The patch that this nanobody covers on its target, a bacterial ArsR family transcriptional regulator, spans helices, strands and the loops beside them. It mixes hydrophobic side chains with polar and charged ones, and the starting design reaches it with all three of its binding loops, CDR1, CDR2 and CDR3.

Target sequence: MGATKAYEFSTTENRLAKYAKALAHPARIAILKLLAKKATCQCGDIVEELPLSQSTVSQHLKELKEAGLIKGEIEGAKVCYCIDEKEWKQAQAWINKLFDTYNGGSNCC

Starting nanobody: EVQLVESGGGLVKPGGSLRLSCAASGFTFSLRIMAWFRQAPGKEREFVSAITFDELTSYADSVKGRFTISRDNAKNSLYLQMNSLRAEDTAVYYCAASKGFITNLGESSFDVWGQGTLVTVSS

Predicted starting complex, target first:
């Protein structure tokens, strides 16, 4: 059955692919860079600092939240999104681990 | 045409329950923050509750624990379940949609408004 082979990828490959897919758009990279400048989960007009329409931002925030890289909350009358620190560190660790599997030319040439 | 139509208002006794509905058309409902506001006679319109596109919710302190906001993106509909109603909940209730993504749930962040539905809580 053709679908059987598709289920054999490890949890690690699937998690890496999830993070890579979330990062695979310049608008989402811009959003993440802007959110990463915030030390805490702050509410404000953070979107006004981006060259994006509000509907475009909503679509990209949905993608980033589904991947787990950001979290949302409401504080009083404000809607806030910020980096999910735990998930961010996990994404960093797994991506670094992937890149570290290649040690470069010192072993080849 | 962009439209929000509220329904479900009426007269109810204190301690009773009522469910408001808001039907949306003419815009991409699933990408908007939706909210309920209310205006009691002689008072300014006030925030009641909001729900984001990804279903984060907020409630005014005066309704927290008694009111529940929900949305059905497939039906382009917003709901407010109101339980344990009190005389001070008497007001015209308005459905509102945001201008898009917003970070402030203030009245000025919402650009589509319904006509309102009257809720009267009286013995």
């Amino acid at each position: 059955m053709g679908a059987t082979k598709a289920y054999e990828f490890s949890t690690t490959e699937n998690r890496l692919a999830k993070y890579a897919k979330a990062l695979a758009h310049p608008a989402r990279i811009a959003i993440l860079k802007l959110l990463a400048k915030k030390a805490t989960c702050q509410c404000g007009d953070i979107v006004e600092e981006l060259p994006l329409s509000q509907s475009t931002v909503s679509q990209h925030l949905k993608e980033l939240k589904e991947a787990g890289l950001i979290k949302g909350e409401i504080e009083g009358a404000k809607v806030c999104y910020c980096i999910d620190e735990k998930e961010w560190k996990q994404a960093q660790a797994w991506i670094n681990k992937l890149f570290d599997t290649y040690n470069g030319g010192s072993n080849c040439c | 045409e962009v439209q929000l139509v509220e329904s479900g208002g009426g007269l109810v006794k204190p301690g009773g329950s009522l469910r408001l509905s808001c039907a949306a058309s003419g815009f991409t409902f699933s990408l908007r923050i939706m909210a309920w506001f209310r205006q009691a006679p002689g008072k300014e319109r006030e925030f009641v509750s909001a729900i984001t596109f990804d279903e984060l919710t907020s409630y005014a302190d005066s309704v927290k624990g008694r009111f529940t906001i929900s949305r059905d993106n497939a039906k382009n509909s917003l709901y407010l379940q109101m339980n344990s109603l009190r005389a001070e909940d008497t007001a015209v209730y308005y459905c509102a949609a945001s201008k898009g993504f917003i970070t402030n749930l203030g009245e000025s962040s919402f650009d589509v408004w319904g006509q309102g539905t009257l809720v009267t809580v009286s013995s």

Residues are numbered sequentially along each chain, not by an antibody scheme. Every structure and every change in binding here comes from computation, not measurement. Each trial makes a mutation in the best design so far, called the parent.

## Trial 1: I102V

In CDR3, I102 only grazes the target's V79. The mutation modeled here is I102V, and it appears to enhance binding greatly, so it becomes the parent.

V102 lightly brushes target Q54 and V79. Elsewhere, the binder's L31 gains a backbone hydrogen bond to target S58, its F53 stops packing against target Y81, and its T103 loses packing with target G44 and a hydrogen bond to target D45. The shorter side chain may let the loops settle differently, but these contacts don't explain so large a gain.

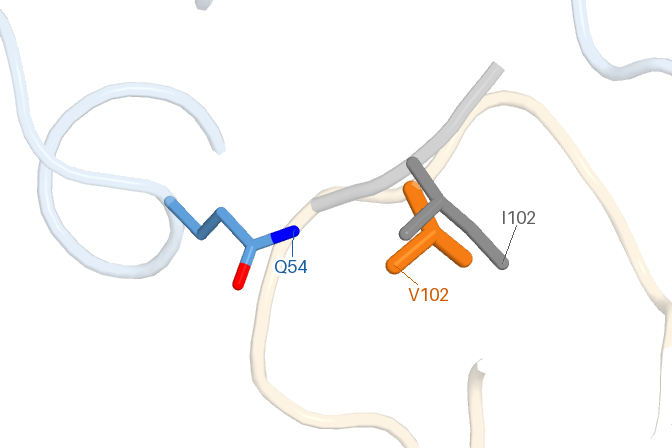
I102V beside target Q54, with the old side chain in gray, the new one in orange and the target in blue. Throughout, dashed lines are the polar contacts of just the one model drawn; some don't hold up in repeat predictions, and the text doesn't count them.

## Trial 2: I33W

I33W puts tryptophan in CDR1, where isoleucine makes faint contact with target V79. The model suggests that this leaves affinity far lower than before, and I33 stays.

The complex can no longer be placed reliably, so there are no new contacts to read. The large indole may simply not fit.

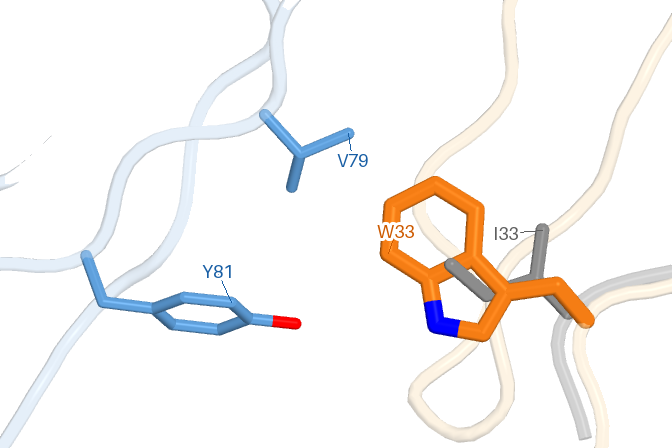
I33W with target V79 and Y81.

## Trial 3: S30W

S30, also in CDR1, just reaches target K62. According to the model, S30W weakens the interface severely, and it is dropped.

No dependable binding geometry emerges. An aromatic ring can lie favorably along a lysine, but this position may lack the room.

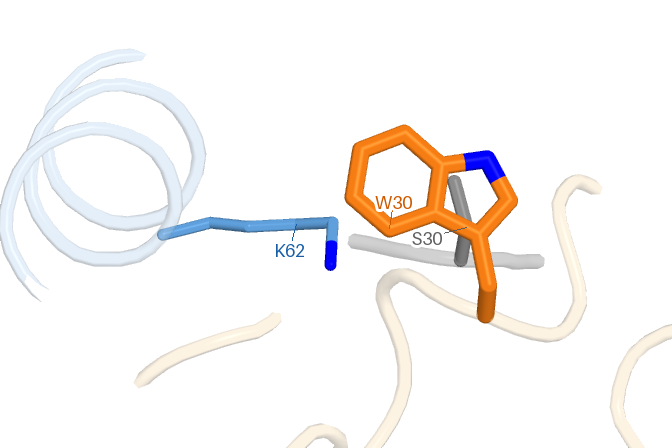
S30W with target K62.

## Trial 4: G100L

G100L adds a side chain where CDR3 skims target Q54, S55 and S58. In the prediction it seems to hurt binding badly, so the glycine remains.

Where the mutant would sit is uncertain. Glycine allows close approach and unusual backbone angles, and leucine could interfere with either.

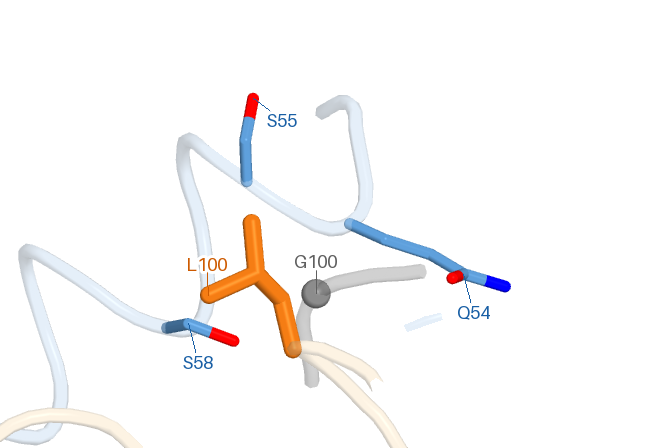
G100L with target Q54, S55 and S58.

## Trial 5: F53Y

In CDR2, F53 rests against S58, L61 and K62 on a target helix. The change modeled is F53Y, which appears to impair binding sharply. The parent keeps F53.

One added hydroxyl leaves the model without a convincing complex. It may crowd the helix or be buried without a hydrogen-bond partner.

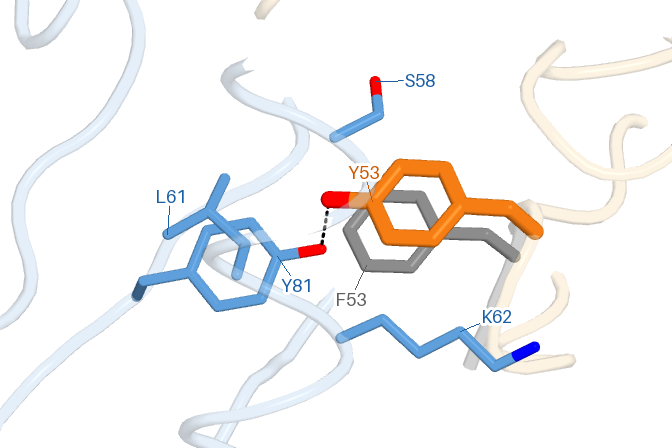
F53Y with target S58, L61, K62 and Y81.

## Trial 6: S30Y

S30Y returns to the CDR1 serine that brushes target K62. Predicted affinity ends up far below the parent's, and S30 is retained.

As with tryptophan, no trustworthy arrangement is found. Two aromatics with the same result suggest that bulk is the problem, though smaller replacements are untested.

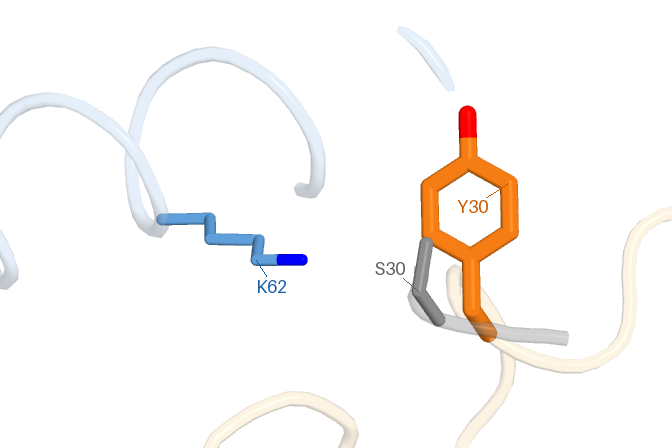
S30Y with target K62.

## Trial 7: L56V

L56 in CDR2 lies across G72, E73 and I74 on a target strand. The model says L56V weakens the interface greatly, so leucine stays.

The mutant's contacts can't be assigned with confidence. Valine is shorter and branches closer to the backbone, so it probably can't cover the strand as leucine does.

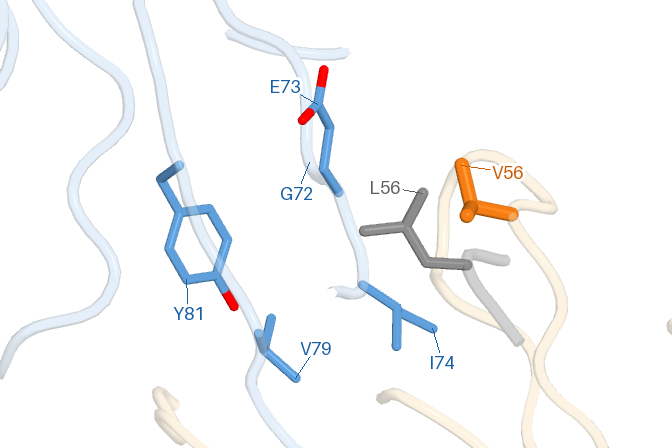
L56V with target G72, E73, I74, V79 and Y81.

## Trial 8: D54Y

The binder's D54, in CDR2, sits against target K65 and Y81, forming a salt bridge with the first and a hydrogen bond with the second. D54Y seems, in the prediction, to do great harm to binding and is discarded.

The model settles on no reliable structure for the pair. Tyrosine removes the negative charge and adds bulk, and either could be responsible.

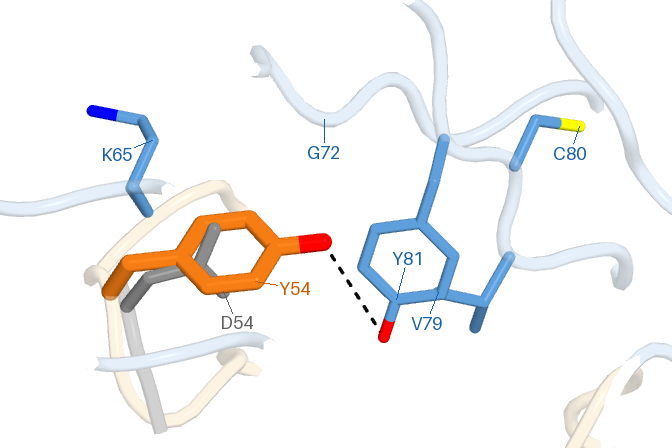
D54Y with target K65, G72, V79, C80 and Y81.

## Trial 9: D54E

D54E lengthens the same aspartate, the partner of target K65 and Y81, by one methylene. As modeled, it appears to impair binding heavily, and the parent is unchanged.

Again the binder's placement is unclear. Since the charge is preserved, the likely lesson is that the position of the carboxylate matters too.

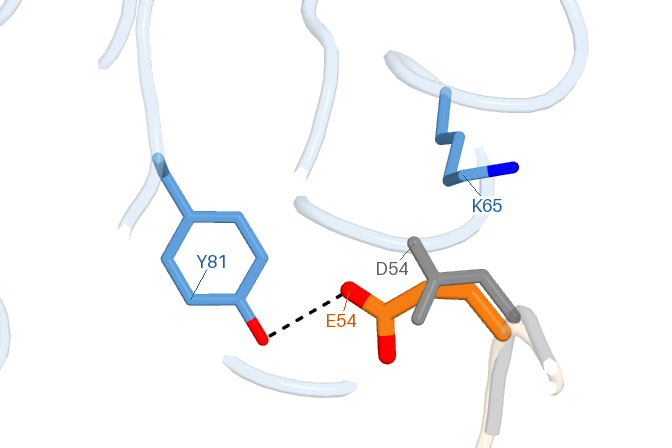
D54E with target K65 and Y81.

## Trial 10: F101N

F101 in CDR3 nestles among target I46, V57, S58, L61 and Y81, with backbone hydrogen bonds to target Q54 and S58. The model suggests that F101N leaves affinity lower, so it is not kept.

N101 touches target V47, Q54, V57 and S58 and hydrogen-bonds to that serine, but loses I46, L61, Y81 and the backbone bonds. A small amide probably fills this largely hydrophobic pocket less well than a ring.

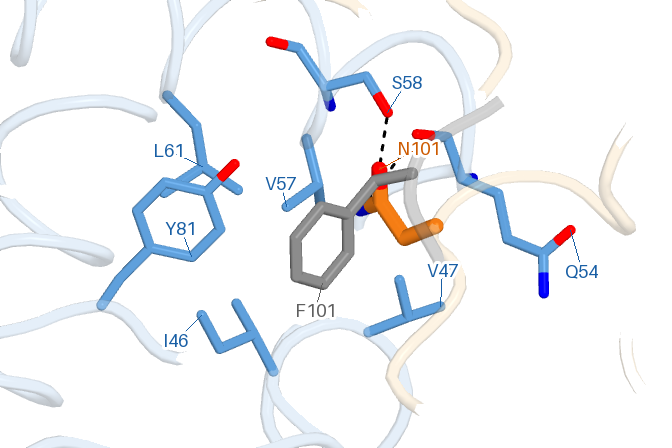
F101N with target I46, V47, Q54, V57, S58, L61 and Y81.

## Trial 11: S58E

The binder has its own S58, in CDR2, which leans on target I74. The model says S58E weakens the interface drastically, and serine is retained.

There is no credible complex to inspect. A longer, charged side chain may be costly beside a hydrophobic isoleucine.

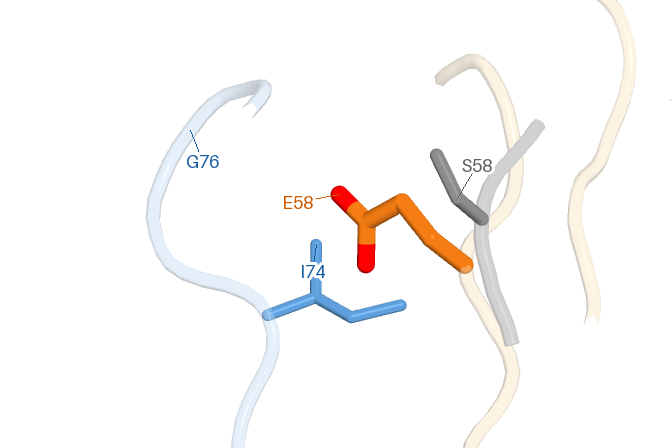
The binder's S58E with target I74 and G76.

## Trial 12: F101Y

F101Y adds a hydroxyl to the CDR3 ring surrounded by target I46, V57, S58, L61 and Y81. In the prediction it seems to help binding, and it joins I102V in the parent.

Y101 keeps the backbone bonds and most of the packing, trading target S58 for V79, and adds a hydrogen bond to that valine's backbone. The binder's F53 loses its packing against target K62. Taken with F101N, this suggests a pocket that wants a ring but also offers backbone partners to a polar tip.

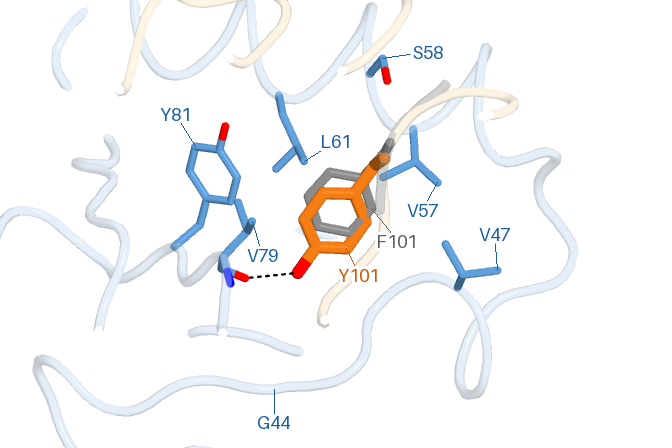
F101Y with target G44, V47, V57, S58, L61, V79 and Y81.

## Trial 13: T103S

T103 in CDR3 shares a backbone-to-backbone hydrogen bond with target V79. The mutation modeled is T103S, and it appears to enhance binding. It is carried forward with I102V and F101Y.

S103 keeps that bond and now rests against target D45. The binder's Y101 gives up its hydrogen bond and packing with target V79 and bonds to the backbone of target I46. Removing a methyl group may let CDR3 seat itself more comfortably.

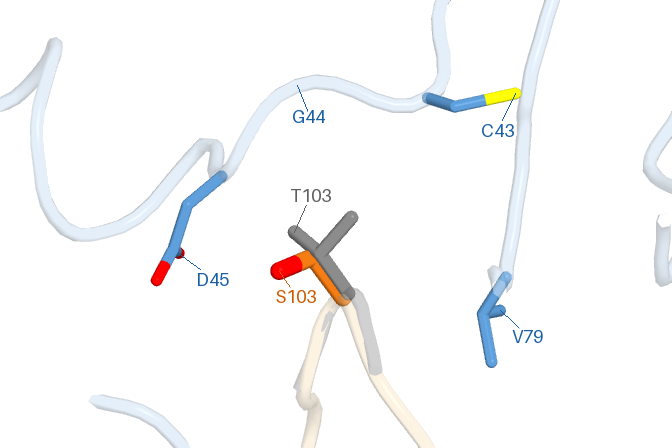
T103S with target C43, G44, D45 and V79.

## Trial 14: K99R

K99 in CDR3 lies against target Q54. The model suggests that K99R leaves affinity about where it was, so the parent keeps lysine.

R99 makes the same contact. Either long, positively charged side chain seems able to serve here.

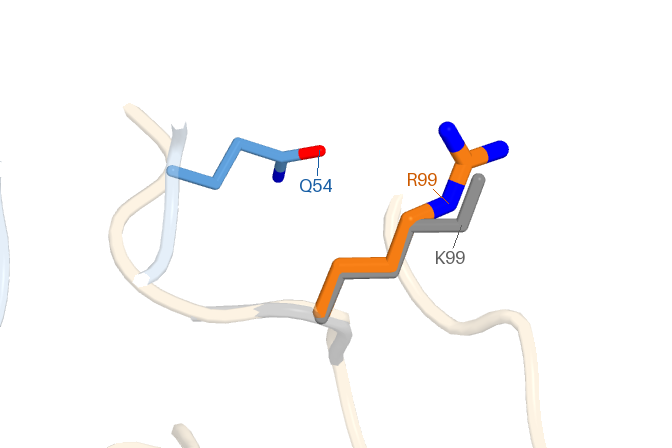
K99R with target Q54.

## Trial 15: D54E

D54E is now made in a parent that includes Y101 and S103. Here the binder's D54 has its earlier contacts with target K65 and Y81, plus a backbone hydrogen bond to K65. The model says the mutation weakens the interface, and aspartate stays.

This time the contacts are readable. E54 still touches both target residues and hydrogen-bonds to Y81, but the salt bridge and backbone bond to K65 are gone. The predicted penalty is smaller than in trial 9, yet both results suggest that glutamate is too long for this site.

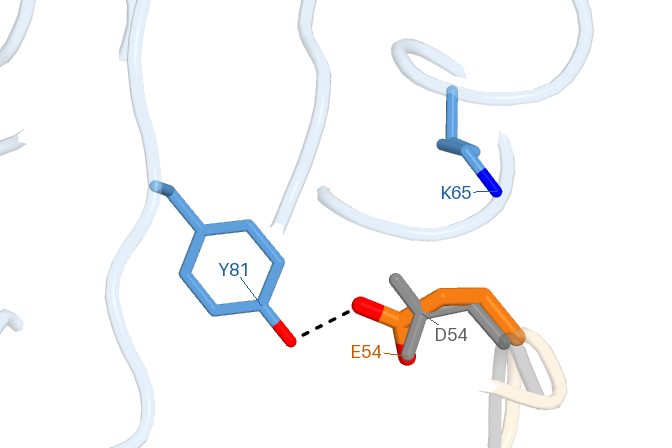
D54E with target K65 and Y81.

## Trial 16: S108E

S108 in CDR3 has no consistent contact with the target. In the prediction, S108E seems to matter little for binding and is not adopted.

E108 finds no lasting partner either, which probably explains why the added charge has so little effect.

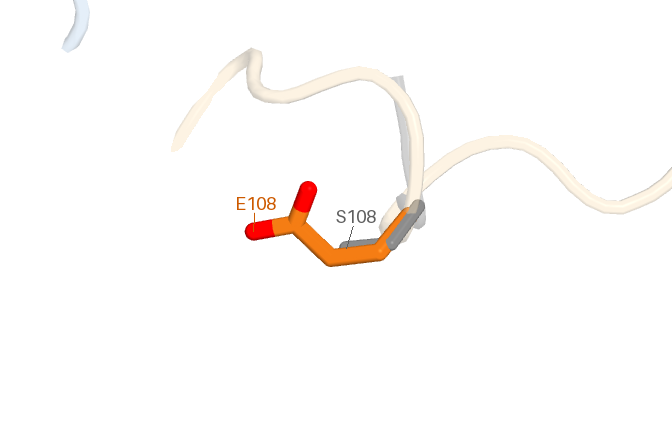
S108E, with no target residue close enough to draw.

## The resulting design

The best design overall carries I102V, F101Y and T103S. It is predicted to bind far better than the starting nanobody, and its interface is modeled with confidence.

Final nanobody: EVQLVESGGGLVKPGGSLRLSCAASGFTFSLRIMAWFRQAPGKEREFVSAITFDELTSYADSVKGRFTISRDNAKNSLYLQMNSLRAEDTAVYYCAASKGYVSNLGESSFDVWGQGTLVTVSS

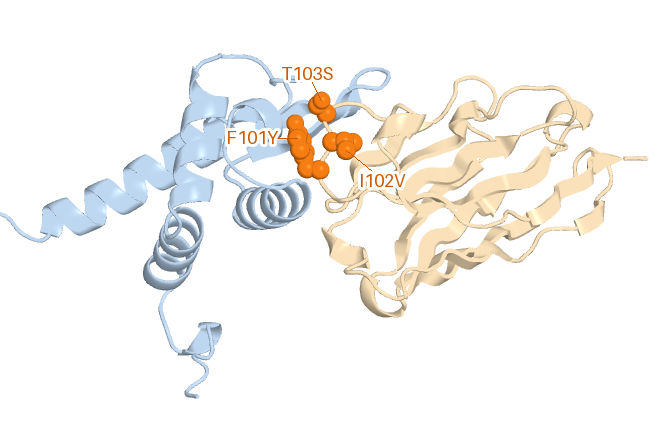
The whole final complex, with the target in pale blue, the binder in pale orange and the side chains that differ from the start as orange spheres.

## What this target wants

The predictions favor tyrosine at binder position 101. In the final design it sits among target D45, I46, V47, V57, L61 and Y81 and hydrogen-bonds to the backbone of target G44 and I46. CDR3 is also held backbone to backbone, with its Y101, S103 and L105 pairing with target Q54, V79 and A77 respectively. Around the ring, the smaller option tried is preferred each time: glycine at 100, valine at 102 and serine at 103.

In CDR2, the predictions favor phenylalanine at 53 against the target helix, leucine at 56 across the strand, serine at 58 beside target I74, and aspartate at 54 to engage both target K65 and Y81. CDR1 contributes through L31, which lies against target S58 and Q59.

On the binder, the changes to avoid are large aromatics at 30 or 33, leucine at 100, a hydroxyl on F53, a longer residue at 54, valine at 56, glutamate at 58 and asparagine in place of the ring at 101. Arginine at 99 and glutamate at 108 are tolerated but bring no clear predicted gain.